Tuning a nanobody against a bacterial VRR-NUC domain protein

A tryptophan on a short β-strand was the most distinctive residue at this site on the target, a bacterial VRR-NUC domain-containing protein. Around it lay helices and loops carrying a mix of nonpolar and charged side chains. Every structure and binding effect described here was computed, and none was measured.

Target sequence: MSLEKALEKRLTNEVKKMKGLALKFWCVSFTGFPDRVVLIPLGKIFFIEFKDTGKKLSKRQELVHKLLIKLGFQVWVIDTQELLTGFLNAAKG

Starting nanobody: DVQLVESGGGLVQPGGSLRLSCAASESISGVATLAWYRQGPGEQRELVAVIPANGNANYADSVKGRFTISRDNAKNMVYLLMSNLRPEDTAVYYCNRGGSDPWGQGTQVTVSS

Numbering runs sequentially along each chain and follows no antibody scheme. In the starting model, the nanobody's Thr33, Val50 and Pro52 gathered around that tryptophan, Trp76, while its framework residue Leu47 rested on the target's Glu82 and Leu83. Each mutant was made from, and compared with, the best design up to that point, which I call the template.

Arg97→Asn in CDR3 was predicted to bind much more weakly than the starting template. The arginine had formed a salt bridge with the target's Glu62, and the mutant had no reliable binding orientation. Asparagine is short and neutral, so the loss of both reach and charge was the likely cause.

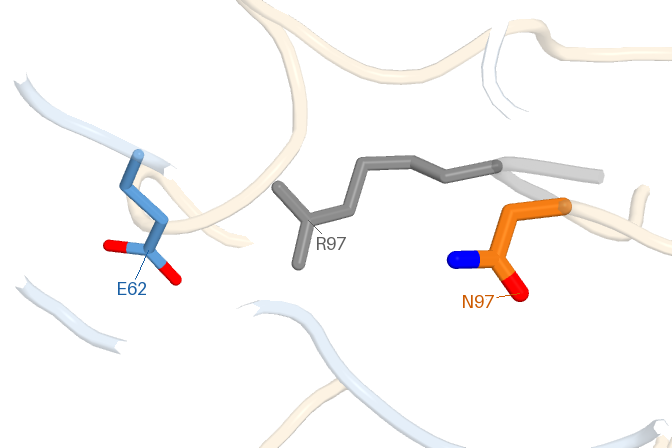
Arg97→Asn beside target Glu62, with the old side chain in gray, the new one in orange and the target in blue. Throughout, dashed lines are the polar contacts of just the one model drawn; a bond that most other predictions lack is treated as absent in the text.

Gly30→Asp in CDR1 reduced predicted binding. The glycine had only grazed the target's His65, Lys66 and Ile69. The aspartate settled against Lys66, which looked like a sensible pairing, but no salt bridge appeared, and the nanobody's Asn58 lost its contact with target Gly86. Accommodating the new side chain may have shifted the binder.

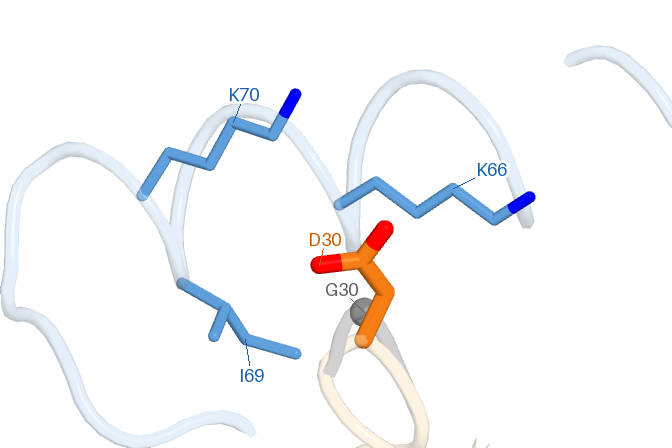
Gly30→Asp with target Lys66, Ile69 and Lys70.

With Gly55→His in CDR2, predicted binding was sharply reduced. The glycine had made only glancing contact with the target's Gln74, and the mutant could not be placed with confidence, so the contacts explained little. Glycine often permits tight turns that other residues strain, and it may have done so here.

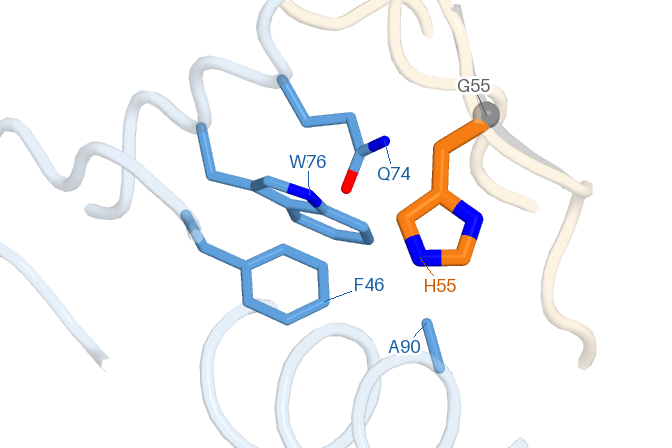
Gly55→His with target Phe46, Gln74, Trp76 and Ala90.

The double mutant Ala32→Arg + Arg97→Ser was predicted to bind far more weakly. Ala32 in CDR1 had sat against the target's Val75, and Arg97 had paired with target Glu62. No dependable complex emerged. Crowding at position 32 and loss of the salt bridge were both plausible causes, but this mutant could not separate them.

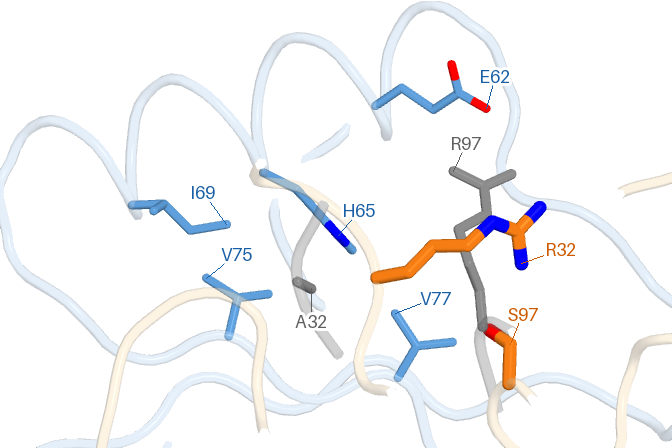
Ala32→Arg + Arg97→Ser with target Glu62, His65, Ile69, Val75 and Val77.

Ala53→Ser in CDR2 greatly reduced predicted binding. The alanine's methyl group had rested on the target's Ile69, whereas the serine mutant's position on the target was uncertain. A hydroxyl pressed against a hydrocarbon gives up water without gaining a partner, which could explain such a large response to one added oxygen.

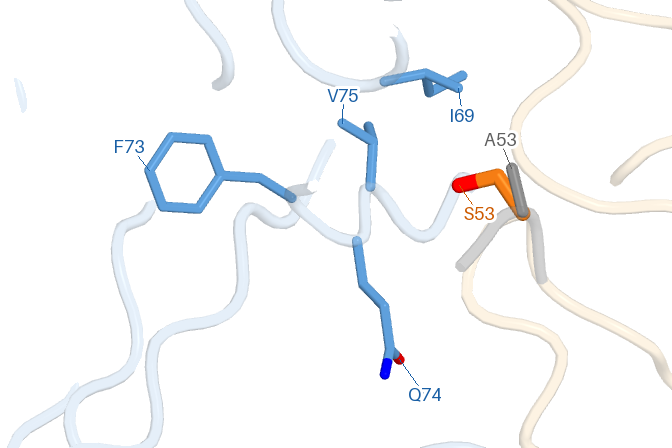
Ala53→Ser, laid onto the template's pose, with target Ile69, Phe73, Gln74 and Val75.

Asn58→Val in CDR2 was predicted to bind more tightly, and this mutant became the template. Asparagine had lain against the target's Gly86; valine kept that contact and also reached Ala90. These small target residues sit a helical turn apart and offer a shallow nonpolar surface, which probably suited a compact hydrophobic side chain better than an amide.

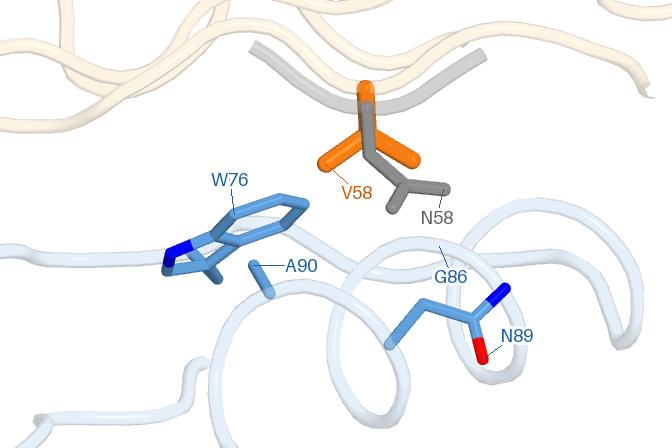
Asn58→Val with target Trp76, Gly86, Asn89 and Ala90.

For Ala32→Tyr + Val58→Gln + Ser100→Gln, predicted binding was greatly reduced, and no trustworthy arrangement was found. The mutations put a large ring where alanine had met target Val75, returned an amide to the patch at target Gly86 and Ala90, and lengthened a CDR3 residue that had only skimmed the target's Lys55, Lys56 and Asp79. Any of them could have contributed.

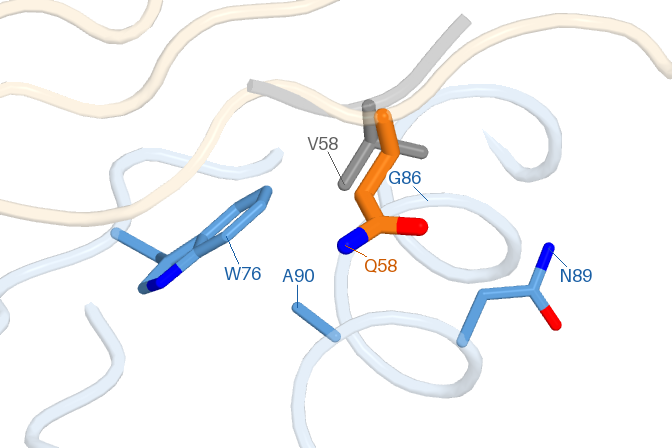
Val58→Gln with target Trp76, Gly86, Asn89 and Ala90.

Asn54→Ala + Gly55→Ser + Ser100→Leu was predicted to bind much more weakly. In the template, Asn54 of CDR2 hydrogen-bonded to the backbone of the target's Ile69 and Phe73, lay against Gly72, and made a backbone hydrogen bond to Gln74. The other mutated residues had hardly touched the target. That made the missing amide a natural suspect, although the mutations came together and the resulting complex was too uncertain to inspect.

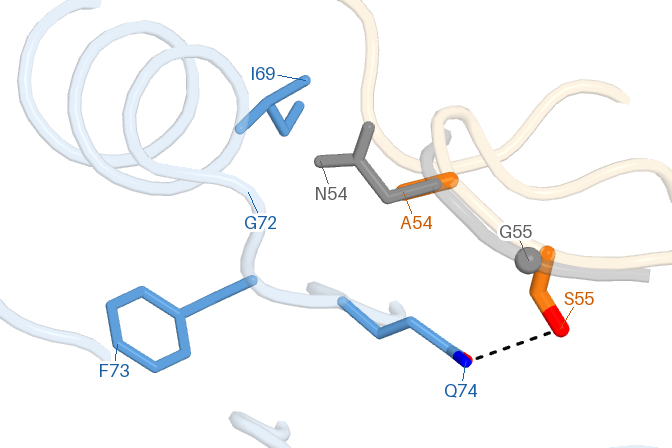
Asn54→Ala + Gly55→Ser with target Ile69, Gly72, Phe73 and Gln74.

Asn54→Phe, made alone, left predicted binding far below the template's. The ring did lie against the target's Ile69 and Gly72, but the hydrogen bonds to Ile69, Phe73 and Gln74 were gone. Exposed backbone needs polar partners once a binder covers it, and nonpolar contact was apparently a poor substitute.

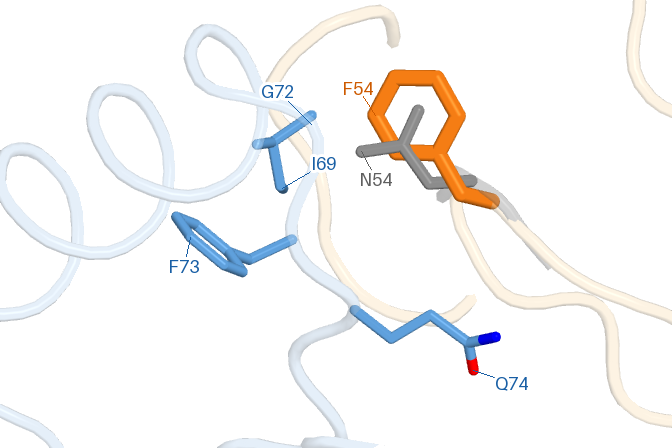
Asn54→Phe with target Ile69, Gly72, Phe73 and Gln74.

The combination Asn54→Phe + Gly55→Arg + Ser100→Arg was also predicted to bind much more weakly than the template. It removed the same hydrogen-bonding amide and placed long, positive side chains at lightly engaged positions, one of them near the target's Lys55 and Lys56 as well as Asp79. The binding mode was unresolved, so I could conclude only that the arginines did not rescue the phenylalanine.

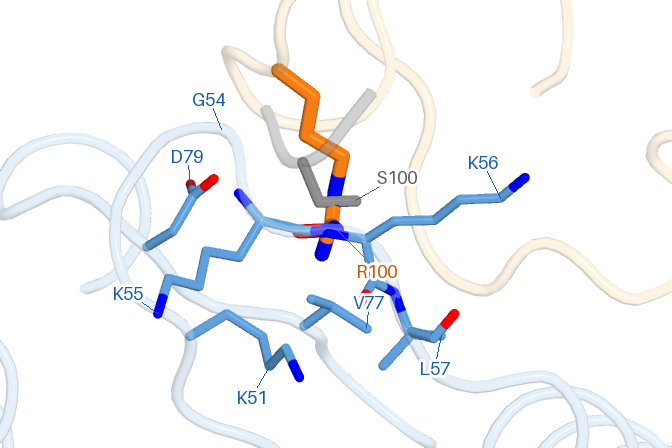
Ser100→Arg with target Lys51, Gly54, Lys55, Lys56, Leu57, Val77 and Asp79.

Ala32→Glu caused a large reduction in predicted binding. The alanine's contact with target Val75 gave way to a complex with no well-defined geometry. Glutamate is bigger and costly to bury, and the target's Glu62 lay in the neighbourhood, so size, charge or both may have been responsible.

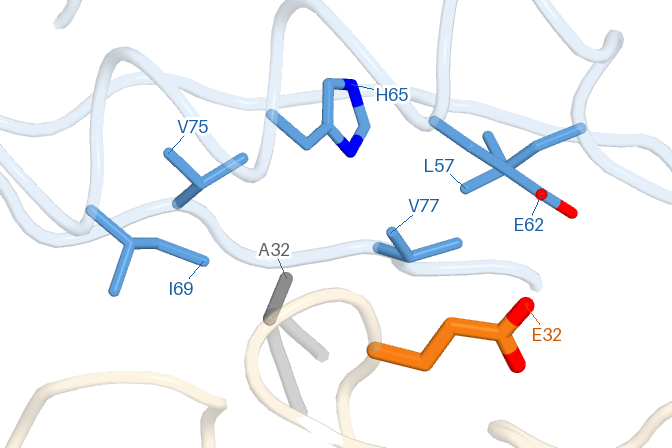
Ala32→Glu with target Leu57, Glu62, His65, Ile69, Val75 and Val77.

Val31→Ile + Gly98→Ser + Gly99→Ser improved predicted binding, and all three mutations entered the template. Position 31 in CDR1 still only brushed the target's Ile69, and position 98 in CDR3 stayed loosely near target Val77 and Asp79. Position 99, previously just as peripheral, now made both side-chain and backbone hydrogen bonds to Asp79. Next door, the nanobody's Ser100 came against target Gly54 and hydrogen-bonded to its backbone. A hydroxyl is a good partner for a carboxylate, so Ser99 offered a plausible explanation, but it was never tested alone.

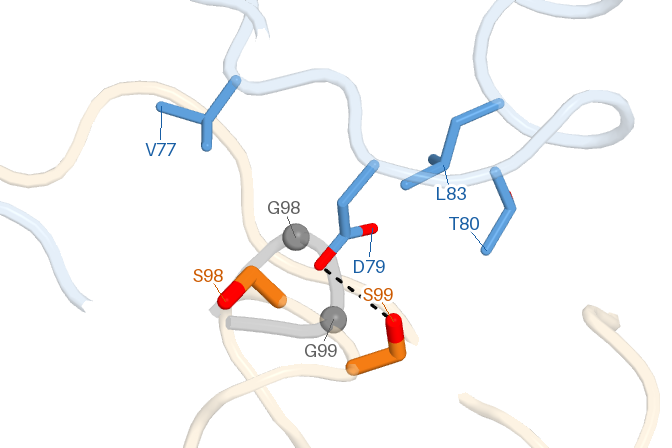
Gly98→Ser + Gly99→Ser with target Val77, Asp79, Thr80 and Leu83.

Thr33→Ile + Asp101→Pro was predicted to bind more tightly and was carried forward. In the template, Thr33 of CDR1 touched the target's Trp76 and hydrogen-bonded to the backbone of Val77. Isoleucine gave up that bond but spanned Trp76 and Leu83, a hydrophobic pair well matched to it. In CDR3, Asp101 had scarcely reached target Lys56, and proline made no lasting contact.

Elsewhere, the nanobody's Pro52 gained contact with target Gln74, and its Ser99 met and hydrogen-bonded to target Thr80. Its Val50 and Ser100 lost their packing against target Leu83 and Gly54, respectively. The gain could have come from better nonpolar burial, a stiffer CDR3, or both.

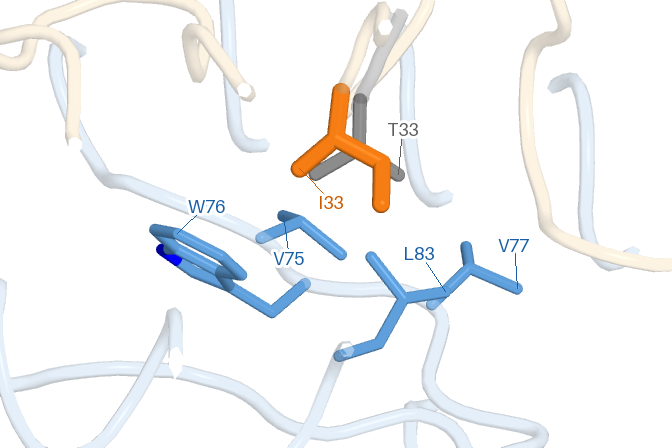
Thr33→Ile with target Val75, Trp76, Val77 and Leu83.

Pro52→Trp + Gly55→Asn + Ser99→Leu sharply reduced predicted binding. In the template, Pro52 of CDR2 nestled against the target's Gln74 and Trp76, Gly55 just grazed target Gln74, and Ser99 hydrogen-bonded to target Asp79 and Thr80. The mutant could not be reliably positioned. Crowding by the new tryptophan, strain from replacing the glycine and loss of the serine hydroxyl were all possible causes.

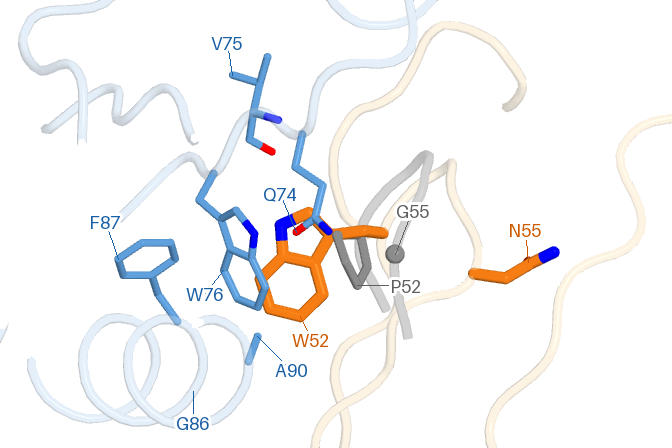
Pro52→Trp + Gly55→Asn, laid onto the template's pose, with target Gln74, Val75, Trp76, Gly86, Phe87 and Ala90.

With Val50→Phe + Ser100→Gln, predicted binding was reduced. Val50 in CDR2 had touched the target's Trp76, and phenylalanine extended this to Leu83 and Gly86. Ser100 had by then been hydrogen-bonding to target Asp79 and the Gly54 backbone; glutamine instead lay along target Lys56 and bonded to Glu62.

The wider interface rearranged too. The nanobody's Ile33 reached target Val77, and its Ser98 gained hydrogen bonds to target Lys51 and Val77. However, Ile33 left target Leu83, Pro52 left target Gln74, and Leu47 lost its backbone hydrogen bond to target Glu82. The new contacts seemed not to repay those they displaced, and either mutation could have been the cause.

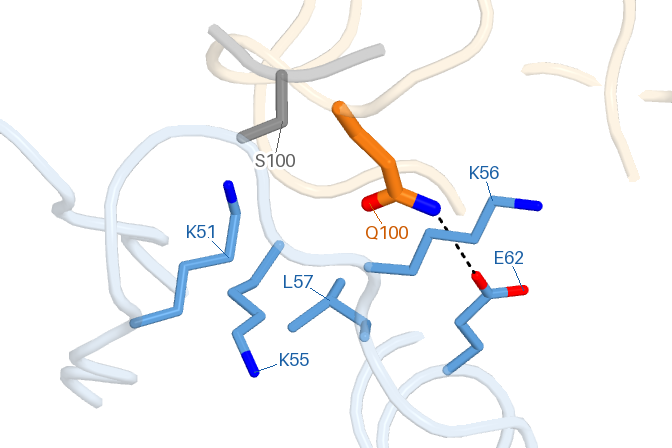
Ser100→Gln, showing the template laid onto the mutant's pose, with target Lys51, Lys55, Lys56, Leu57 and Glu62.

Val58→Leu was predicted to bind more weakly. In the template, valine covered the target's Gly86, Asn89 and Ala90. Leucine kept Asn89 and Ala90 but traded Gly86 for Trp76. Since valine had also outperformed asparagine, its short, branched shape probably mattered alongside its hydrophobicity.

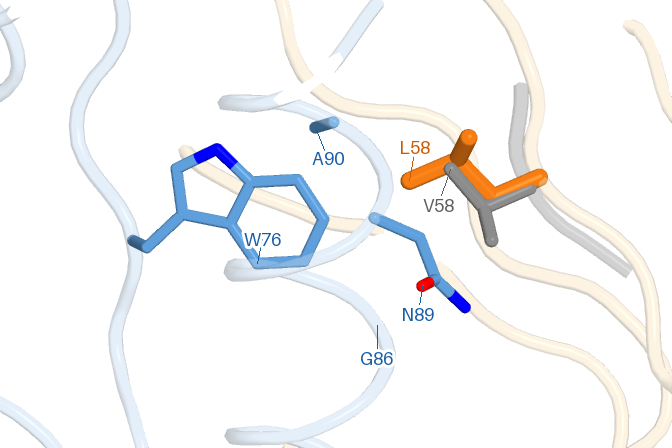
Val58→Leu with target Trp76, Gly86, Asn89 and Ala90.

Arg97→Asn, repeated on the updated template, reduced predicted binding. This time the complex could be inspected: asparagine made no stable contact with the target, the salt bridge to Glu62 was gone, and the nanobody's Ser99 lost its backbone hydrogen bond to target Asp79. The penalty was milder than on the starting design, perhaps because the contacts gained since then helped hold the binder in place.

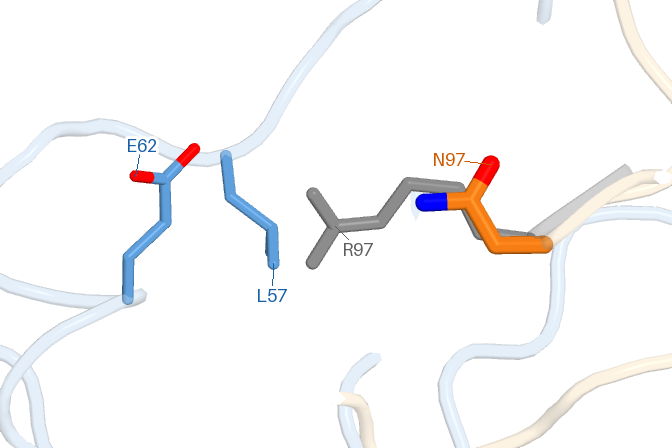
Arg97→Asn with target Leu57 and Glu62.

For Asn54→Ser + Ser98→Ala + Ser100→Arg, predicted binding was greatly reduced. Serine at position 54 kept only the backbone hydrogen bond to target Gln74, losing asparagine's contacts with target Ile69, Gly72 and Phe73. Position 98 stayed peripheral, while arginine lay against target Lys56 without Ser100's bonds to target Gly54 and Asp79. The nanobody's Pro101 reached target Gly54, but its Pro52 and Ser99 parted from target Gln74 and Thr80, respectively. The missing hydrogen bonds probably mattered, though no single mutation could be blamed.

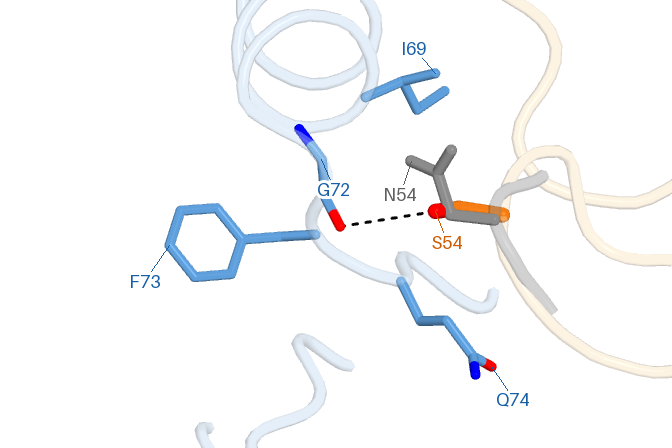
Asn54→Ser with target Ile69, Gly72, Phe73 and Gln74.

Ala32→Ile was predicted to bind far more weakly. Where alanine had fitted against the target's Val75, isoleucine yielded no convincing complex. Because this replacement was nonpolar, charge could not explain every loss at this position. Lack of room was the simplest reading, and it also fitted the mutants carrying glutamate, arginine and tyrosine there.

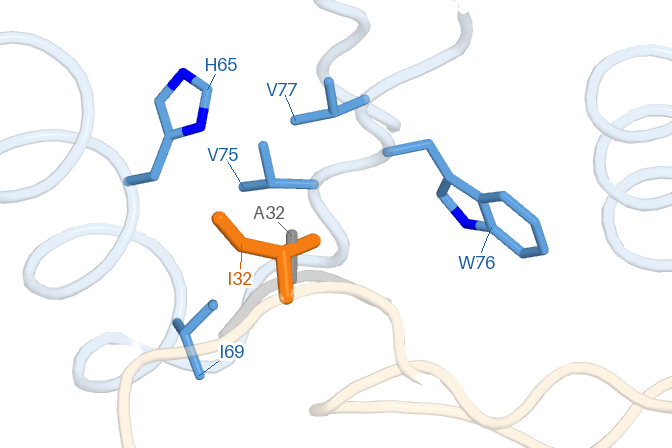
Ala32→Ile with target His65, Ile69, Val75, Trp76 and Val77.

The best design overall carried Val31→Ile + Thr33→Ile + Asn58→Val + Gly98→Ser + Gly99→Ser + Asp101→Pro. It was predicted to bind much more tightly than the starting nanobody, and its interface was modelled with confidence.

Final nanobody: DVQLVESGGGLVQPGGSLRLSCAASESISGIAILAWYRQGPGEQRELVAVIPANGNAVYADSVKGRFTISRDNAKNMVYLLMSNLRPEDTAVYYCNRSSSPPWGQGTQVTVSS

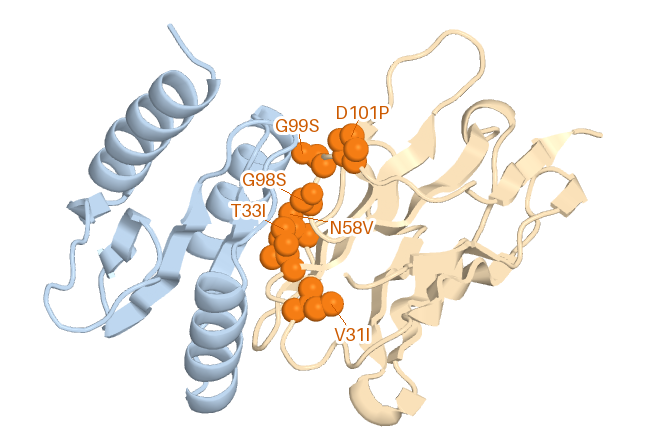
The whole final complex, with the target in pale blue, the nanobody in pale orange and the side chains that differ from the start as orange spheres.

For this target, the predictions favored modestly sized nonpolar side chains around its Trp76 and Leu83, supplied by the nanobody's Ile33, Leu47, Val50 and Pro52, with a compact Val58 on the adjacent target helix. They favored alanine at binder positions 32 and 53, facing target Val75 and Ile69, and glycine at binder position 55. Around that core, they favored specific polar partners: Asn54 for the target backbone at Ile69 and Phe73, Arg97 for target Glu62, and small hydroxyls at positions 99 and 100 for the target's Asp79, Thr80 and Gly54. Support for Ile33 and the serines came only from combined mutations, and Leu47 was never varied.

The predictions argued against enlarging the nanobody's Ala32 or Gly55, making Ala53 polar, lengthening Val58, or giving up the amide of Asn54 or the charge of Arg97. Bulkier residues at positions 50, 52, 99 and 100 also fared poorly, though always in combination, so the safer choice there was a small side chain that left the neighbouring contacts intact.